The binder covers a patch of 5-formyltetrahydrofolate cyclo-ligase, from Eubacteriales Family XII. Incertae Sedis, made largely of loops and bordered by strands and helices. Aromatic side chains lie there among charged ones, and the binder meets them mainly with its first and third helices.

Target sequence: MTKKALRSDIIKKRQSIDERVRVNAPAIILDKLLSMPEFTHANVISSFVSFRDELEMNAINTFIIAKHKTLLLPYIDSNPKKMVFYKVEDLSQLVKNDFGIFEPDPSIHKRFDPQEIECVLTPGVAFDMRGFRLGYGGGFYDKFFSEIKKTTPKIGVAYEMQFVETLPVEEYDQPITHLVTETGIRVFMSS

Starting binder: DIMEEITDEIIDKAGITNEDELEELFEKLADKMEKLSGLSKKELKKEKKRFKSAMEYFREMFGDDEDVLKSADKIEEFMAKLFEKLIEAQ

Predicted starting complex, target first:
Amino acid sequence: MTKKALRSDIIKKRQSIDERVRVNAPAIILDKLLSMPEFTHANVISSFVSFRDELEMNAINTFIIAKHKTLLLPYIDSNPKKMVFYKVEDLSQLVKNDFGIFEPDPSIHKRFDPQEIECVLTPGVAFDMRGFRLGYGGGFYDKFFSEIKKTTPKIGVAYEMQFVETLPVEEYDQPITHLVTETGIRVFMSS
Amino acid sequence: DIMEEITDEIIDKAGITNEDELEELFEKLADKMEKLSGLSKKELKKEKKRFKSAMEYFREMFGDDEDVLKSADKIEEFMAKLFEKLIEAQ
């Protein structure tokens, strides 16, 4: 199955996910994150704002703020073409762009150096048993992963149905370190 | 919001190059655009600018795939013609 066909298939299936899974998964996933030192010991955490029918991140993002940790959220800069992260202390300050995505406002939020990030909560369309992920096609997270410390945990956060056995992999794709779904925690690259 | 519905359709069909699938997408887009026929020329020009901005973001987000770029070009050309027709009809 091609990357394009797999994206379409997973997105379509995610749109029809059981309502009880959709409602309950964010709290279940937050509880699992709280069992992970990679998340709990981090004070500077990059996260994401849910796009369309992705796992709802509001509860997790609100928790990070409520614990007085630094929450960073992504903004796509067009010149140069690059994903950058801004500190957000109040989710109501996010601005909806013309594409319909809520993002930080560069005029009021503070930009952070990727080297300061201690834990990355990572979105994706699909994740495989090796820790590779399939995104929407822009390559932004792979480029972003090259800018953070190599030891920084990269935690995929998704519904279990987004986990597949094998993805098509490009030569320069970088795997994540963990995947957390409503059913469990997977650790990749363990020895 | 009609423009968000349009971008949702475009995202769902990102990267198609098959002519039959593109025609189906174009029919759906035309149907949604018809709902804008009651807008003034000024409002239609504003929506056209919104669409161009949304497509720029789409290309940034999805655009390392040549099929996505080719389909985006075709979609923008189609939508520009639709906006021109709607603006002229006012």
């Amino acid at each position: 199955m091609t990357k394009k066909a797999l994206r379409s298939d997973i997105i379509k299936k995610r749109q029809s996910i059981d309502e009880r899974v959709r409602v309950n998964a964010p709290a279940i996933i937050l509880d699992k994150l709280l069992s992970m030192p990679e998340f709990t010991h981090a004070n500077v955490i990059s996260s994401f704002v849910s796009f369309r029918d992705e796992l709802e991140m509001n509860a997790i993002n609100t928790f990070i703020i409520a614990k007085h940790k630094t929450l960073l959220l992504p903004y796509i800069d067009s010149n140069p073409k690059k994903m950058v992260f801004y500190k957000v202390e109040d989710l109501s300050q996010l601005v909806k762009n013309d594409f319909g995505i809520f993002e930080p406002d560069p005029s009021i939020h503070k930009r952070f150096d990727p080297q300061e990030i201690e834990c990355v909560l990572t979105p994706g369309v699909a994740f495989d048993m090796r820790g590779f992920r399939l995104g929407y096609g822009g390559g932004f997270y792979d480029k972003f992963f090259s800018e953070i410390k190599k030891t920084t945990p990269k935690i995929g956060v998704a519904y279990e149905m987004q986990f597949v056995e094998t993805l098509p992999v490009e030569e320069y794709d970088q795997p994540i370190t963990h995947l957390v779904t409503e059913t469990g925690i997977r650790v990749f690259m363990s020895s | 919001d009609i423009m968000e519905e349009i971008t949702d359709e475009i995202i769902d069909k990102a990267g198609i190059t098959n002519e039959d699938e593109l025609e189906e997408l174009f029919e759906k887009l035309a149907d949604k655009m018809e709902k804008l026929s009651g807008l003034s020329k000024k409002e239609l020009k504003k929506e056209k600018k919104r669409f161009k901005s949304a497509m720029e973001y789409f290309r940034e987000m999805f655009g390392d795939d040549e099929d996505v770029l080719k389909s985006a070009d075709k979609i923008e050309e189609f939508m520009a013609k639709l906006f021109e027709k709607l603006i002229e009809a006012q």

All complexes described here are computer models, and the binding outcomes are predictions drawn from them, not measurements. Each round mutates the reference, the best design so far, and is compared with it.

## Round 1: F62Y

Binder F62, in helix 3, rests against target Y136. Bearing F62Y, the binder is predicted to bind about as strongly as before, and the reference stays. The tyrosine keeps the Y136 contact, so the ring probably does the work and the hydroxyl adds little.

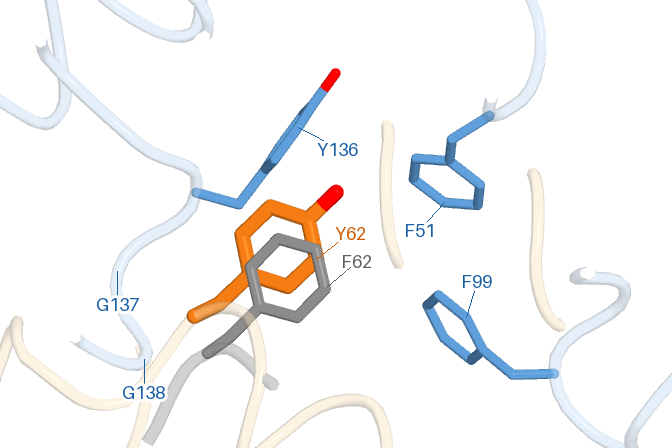
F62Y near target F51, F99 and Y136, with the old side chain gray, the new one orange and target residues blue. Dashes in these pictures mark polar contacts in a single prediction; the text counts only contacts that most of the models share.

## Round 2: R50Y

Binder R50, in helix 3, only grazes target D98. Our model suggests that R50Y hinders recognition, and it is dropped. The mutant yields no reliable pose, so contacts cannot explain the result, though losing a positive charge near an aspartate may matter.

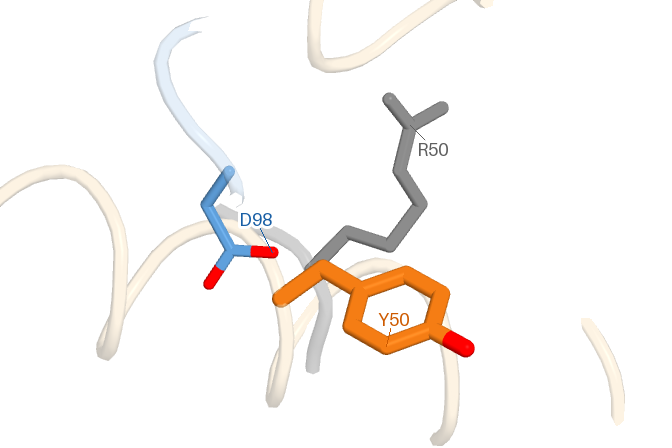
R50Y beside target D98.

## Round 3: E60L

Binder E60, in helix 3, lies against target K81 and F140. The predicted effect of E60L on binding is strongly favorable, and the mutant becomes the reference. Leucine keeps both contacts and adds target I76 and S78. Despite the nearby lysine, this spot seems to suit a nonpolar side chain, which is cheaper to bury than a carboxylate.

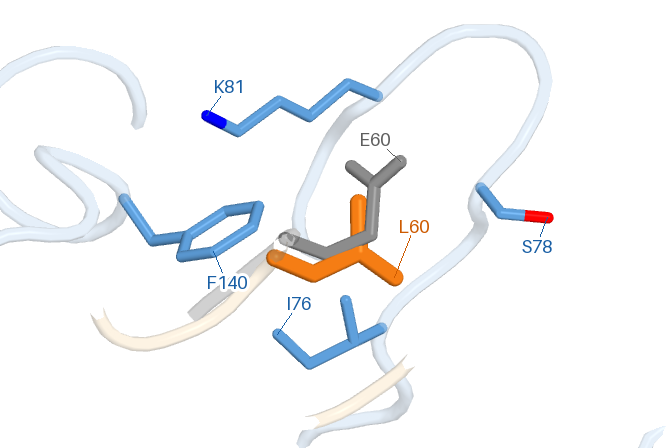
E60L among target I76, S78, K81 and F140.

## Round 4: F58Y and M61F

In binder helix 3, F58 touches target F99, and M61 makes a backbone hydrogen bond with target G138. For F58Y with M61F, the predicted outcome is a large gain of affinity, and both are carried forward.

Y58 still touches F99. F61 keeps the backbone bond and nestles against target F51, F99, I101 and Y136, while binder L60 loses target I76. A rigid ring filling this hydrophobic cluster is a plausible explanation, but neither mutation is tested alone.

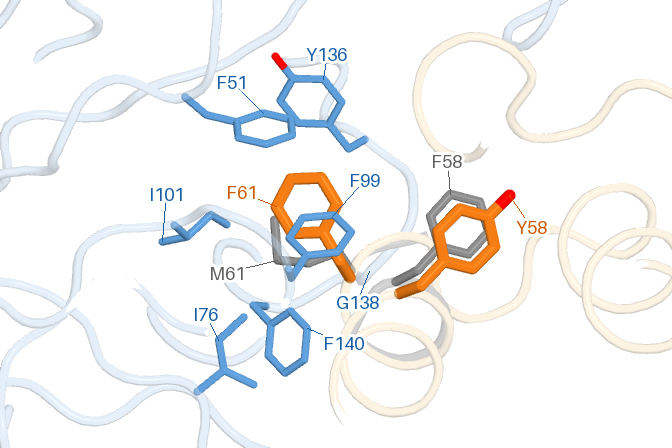
M61F and F58Y with target F51, F99, I101, Y136 and G138.

## Round 5: E56K

Binder E56, in helix 3, has no lasting target contact. With E56K, the binder is expected to bind less strongly, so the reference stays. The lysine hydrogen-bonds to target S78 and binder D64 pairs with target R7, but binder Y57 loses target I101. The new polar contacts may not repay the lost hydrophobic one.

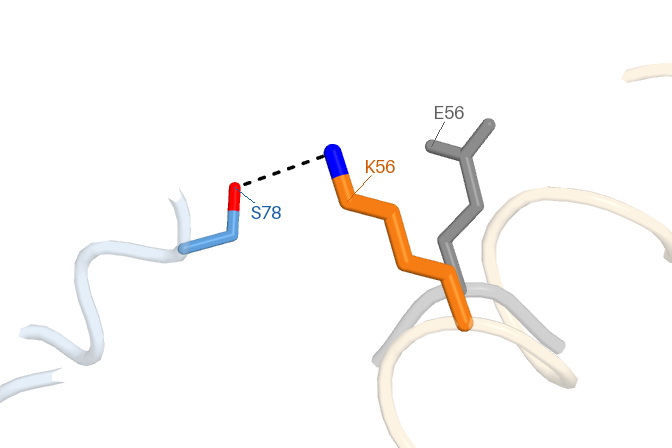
E56K beside target S78.

## Round 6: G15E and F62H

Binder G15, in a loop, hydrogen-bonds through its backbone to target K4, while binder F62 now touches target F99 as well as Y136. Our model suggests that G15E with F62H severely hinders recognition, and both are discarded.

E15 merely brushes target K4 and R7. H62 trades its packing for a hydrogen bond to the Y136 backbone, and binder F61 loses target I101. The loop may need glycine's flexibility, or position 62 a less polar ring; the pair cannot separate these.

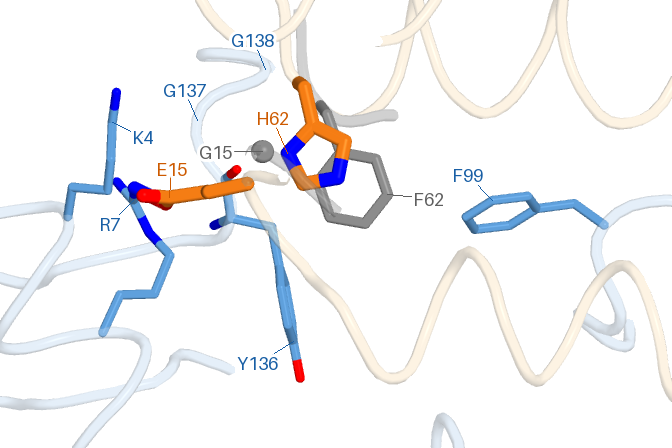
F62H and G15E with target K4, R7, F99 and Y136.

## Round 7: A54R

Binder A54, in helix 3, sits against target D98. The computed effect of A54R is strongly detrimental, and it is not kept. The arginine touches D98 and bonds to its backbone, and binder Y57 gains a hydrogen bond to target N97. However, Y57 loses target I101, and binder R50 loses the salt bridge it makes with D98 in the reference. The long side chain probably crowds a tight spot.

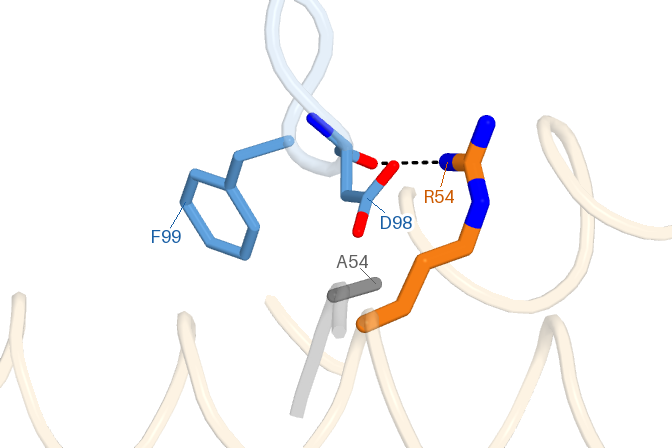
A54R near target D98 and F99.

## Round 8: D20E

Binder D20, in helix 2, makes no persistent contact with the target. For D20E, the prediction is essentially no change in affinity, and the reference stays. The glutamate also stays clear of the target, as expected for a conservative swap outside the interface.

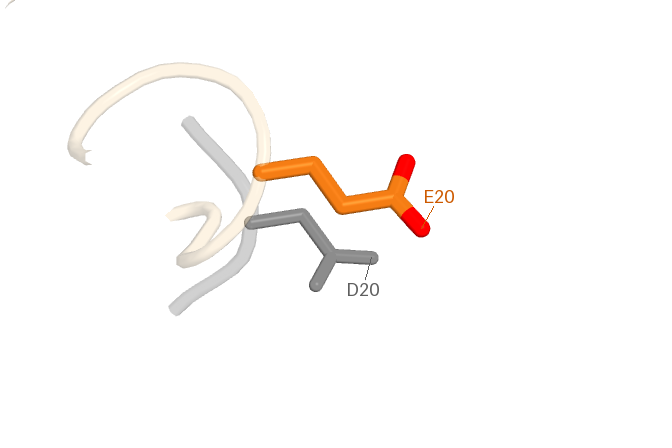
D20E, with no target residue close enough to be drawn.

## Round 9: Y58I

Binder Y58 leans on target F99. Bearing Y58I, the binder is predicted to bind more weakly, and tyrosine is retained. Isoleucine still reaches F99, and the binder loop at 63–65 gains contacts, but binder Y57 and F61 both lose target I101. An aromatic ring at 58 may help hold those neighbors in place.

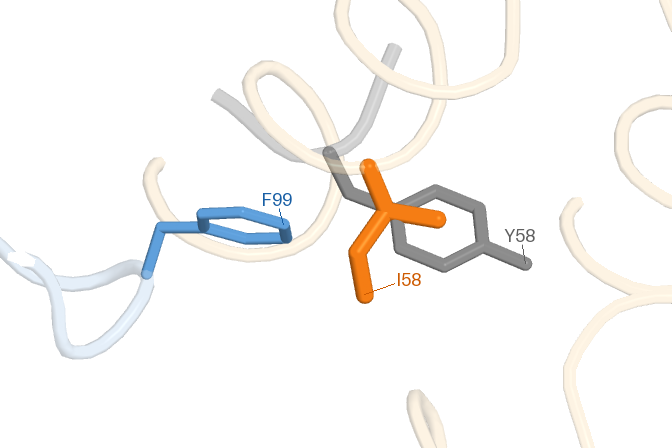
Y58I against target F99.

## Round 10: R50D

In the current reference, binder R50 lies against target D98 and forms a salt bridge with it. Our model suggests that R50D greatly hinders recognition, and it is dropped. The aspartate puts a negative charge next to D98, likely turning attraction into repulsion.

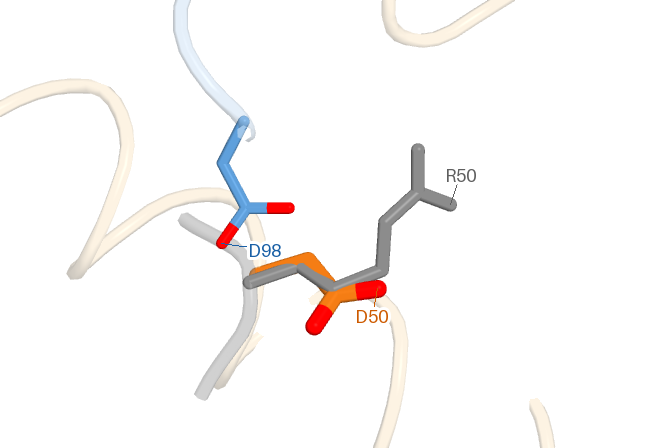
R50D beside target D98.

## Round 11: R50F

R50F replaces the same binder arginine, the salt-bridge partner of target D98. Its predicted effect on binding is strongly detrimental, so arginine stays. Phenylalanine still touches D98, and binder D8 gains contact with target R52, but a ring cannot pair with the charge. With rounds 2 and 10, this suggests that position 50 needs positive charge more than bulk.

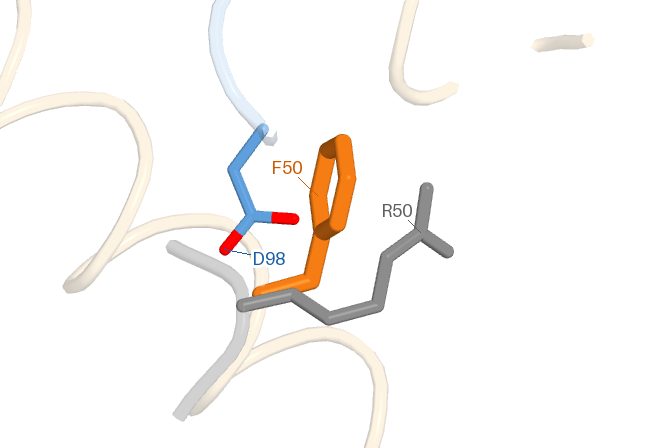
R50F beside target D98.

## Round 12: E4K and G63S

Binder E4, in helix 1, forms a salt bridge with target K96, and binder G63, in a loop, skims target K81, G137 and G138. For E4K with G63S, the predicted outcome is a loss of affinity, and neither is kept.

Binder K4 hardly reaches K96, while S63 hydrogen-bonds to K81. Binder L60 and D64 gain contact with target I76 and G138 respectively, but binder F62 loses target F99. The broken salt bridge may outweigh the gains, although its share is not isolated.

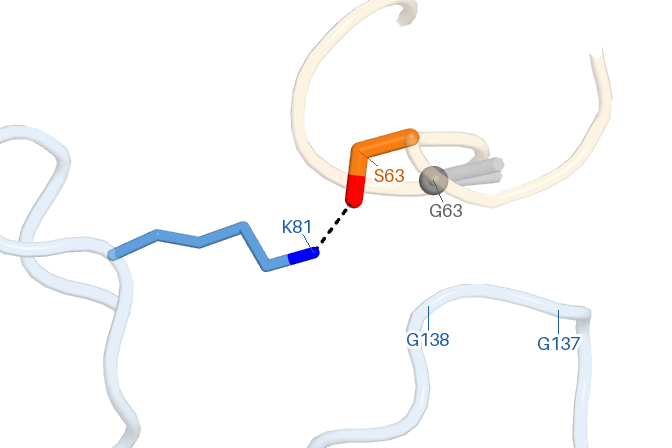
G63S near target K81, G137 and G138.

## Round 13: S53G and F61Y

Binder S53, in helix 3, hydrogen-bonds to target D98, and binder F61 sits among target F51, F99, I101 and Y136. Carrying S53G and F61Y, the binder is expected to bind far less strongly, and the reference stays.

G53 loses the hydrogen bond, and the binder's R50 salt bridge also goes. Y61 leaves F51 and Y136 and picks up target I76, while binder Y57 loses I76 and I101. Glycine may loosen the helix, or the hydroxyl may fit poorly in the nonpolar cluster.

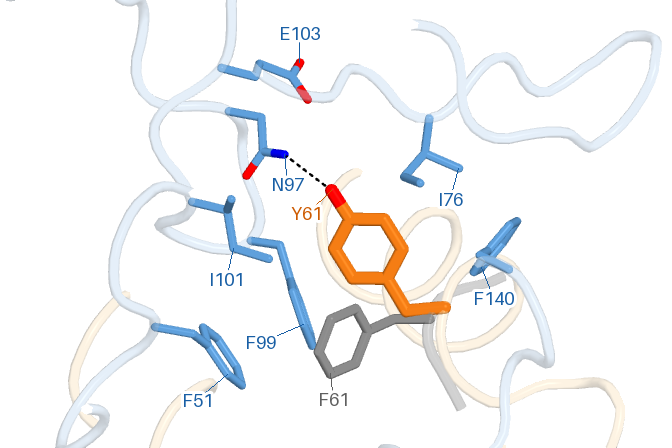
F61Y among target F51, I76, F99 and I101.

## Round 14: D12R

Binder D12, in helix 1, forms a salt bridge with target R52. Our model suggests that D12R sharply hinders recognition, and it is discarded. R12 instead hydrogen-bonds to target S8 and Q15. Binder T7 leaves target F99 and bonds to R52, which binder I11 no longer touches. Reversing the charge probably pushes helix 1 out of its seat.

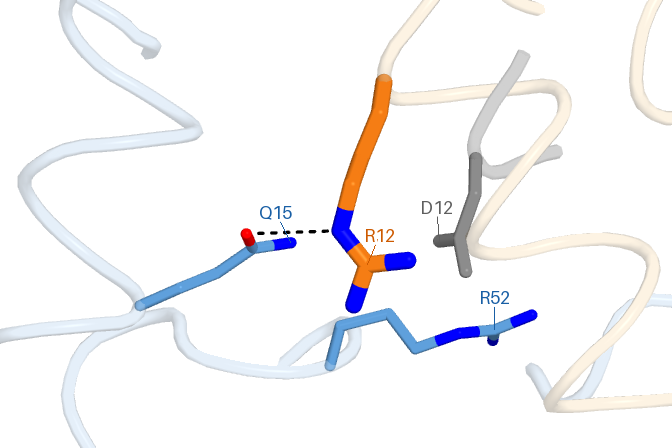
D12R near target Q15 and R52.

## Round 15: E4D and R50H

Binder E4 and R50 form salt bridges with target K96 and D98 respectively. The computed effect of E4D with R50H is detrimental, and both are dropped. D4 preserves its bridge, whereas H50 touches D98 and bonds only to its backbone. Binder F62 also loses target F99. The mostly neutral histidine is the likelier cause, given the other position 50 variants, but it is not tested alone.

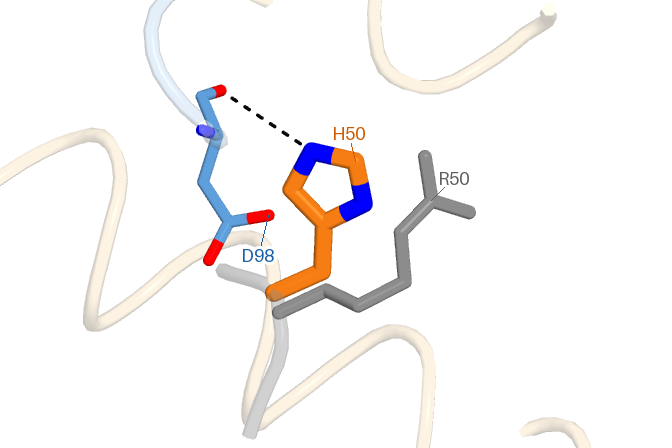
R50H beside target D98.

## Round 16: T7F and Y57F

Binder T7, in helix 1, touches target F99, and binder Y57, in helix 3, spans target I76, N97, F99 and I101. For T7F with Y57F, the prediction is a loss of affinity, so the reference stays.

F7 gives up F99 and only grazes target D98, F57 loses N97, and the binder's R50 salt bridge disappears. A ring may be too large at 7, or the hydroxyl may matter at 57.

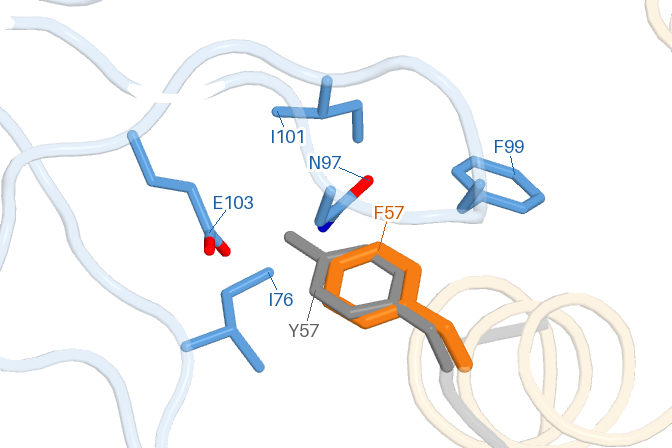
Y57F among target I76, N97, F99 and I101.

## Round 17: T7V

T7V alters only binder T7, which rests on target F99. With this substitution, the binder is predicted to bind more strongly, and it becomes the reference. Valine keeps the F99 contact, and binder D64 gains a salt bridge with target R7. Swapping a hydroxyl for a methyl preserves the shape and probably suits the aromatic surface better.

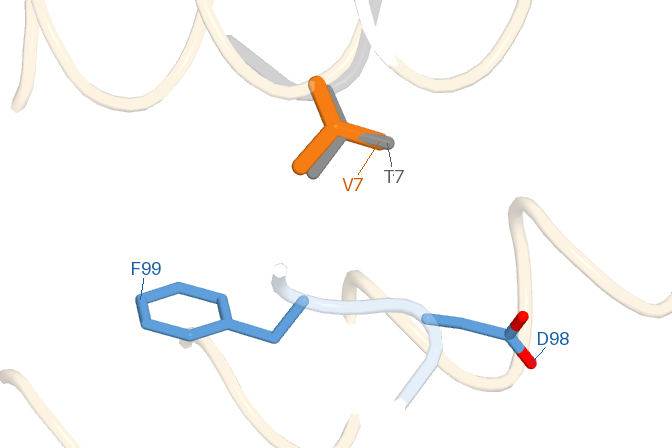
T7V near target D98 and F99.

## Round 18: D12I and F62L

Binder D12 pairs with target R52, and binder F62 lies on target F99 and Y136. Our model suggests that D12I with F62L greatly hinders recognition, and neither is kept.

I12 only brushes target Q15, and L62 only target G137. Binder F61 trades target F51 for F140, and the binder's R50 salt bridge is lost. Removing either the charge pair or the aromatic packing could account for the result.

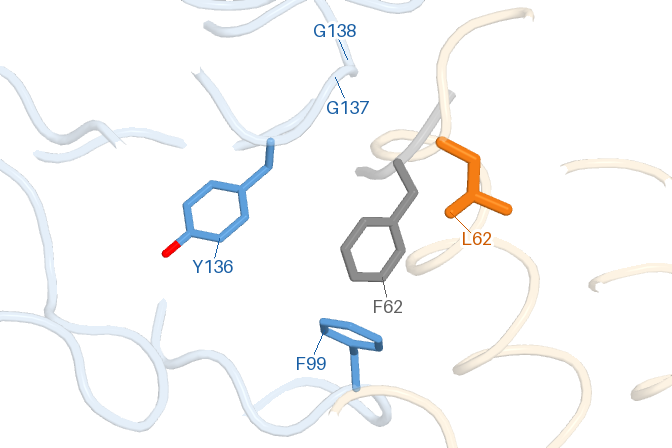
F62L near target F99, Y136 and G137.

## The final design and what the target wants

The best design is that of round 17, carrying T7V, F58Y, E60L and M61F. Its modeled interface is confident, and it is predicted to bind far better than the starting binder.

Final binder: DIMEEIVDEIIDKAGITNEDELEELFEKLADKMEKLSGLSKKELKKEKKRFKSAMEYYRLFFGDDEDVLKSADKIEEFMAKLFEKLIEAQ

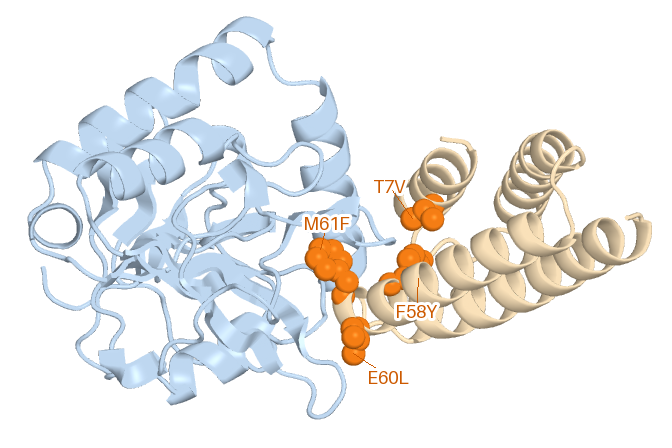
The final complex, with the target pale blue, the binder pale orange and the side chains that differ from the start as orange spheres.

The predictions favor a hydrophobic center around target F99. Binder Y57, Y58, F61 and F62 supply rings there, with F61 also reaching target F51, I101 and Y136, and tyrosine is tolerated at 62. Aliphatic side chains complete the center: binder V7 and I11 on F99, and L60 beside target F140.

Around it, the models favor matched charges, most clearly binder R50 opposite target D98 and binder D12 opposite target R52. Binder E4, D8, D64 and D67 pair with target K96, R52, R7 and K4 respectively, though their individual worth is untested. Binder S53 hydrogen-bonds to D98, and binder G15, F61 and D64 add backbone hydrogen bonds.

The predictions disfavor removing the positive charge at binder position 50, reversing the charge at 12 or 56, placing a long arginine at 54, and replacing the ring at 58 with isoleucine. New hydrogen bonds repeatedly fail to compensate when existing packing or salt bridges are lost.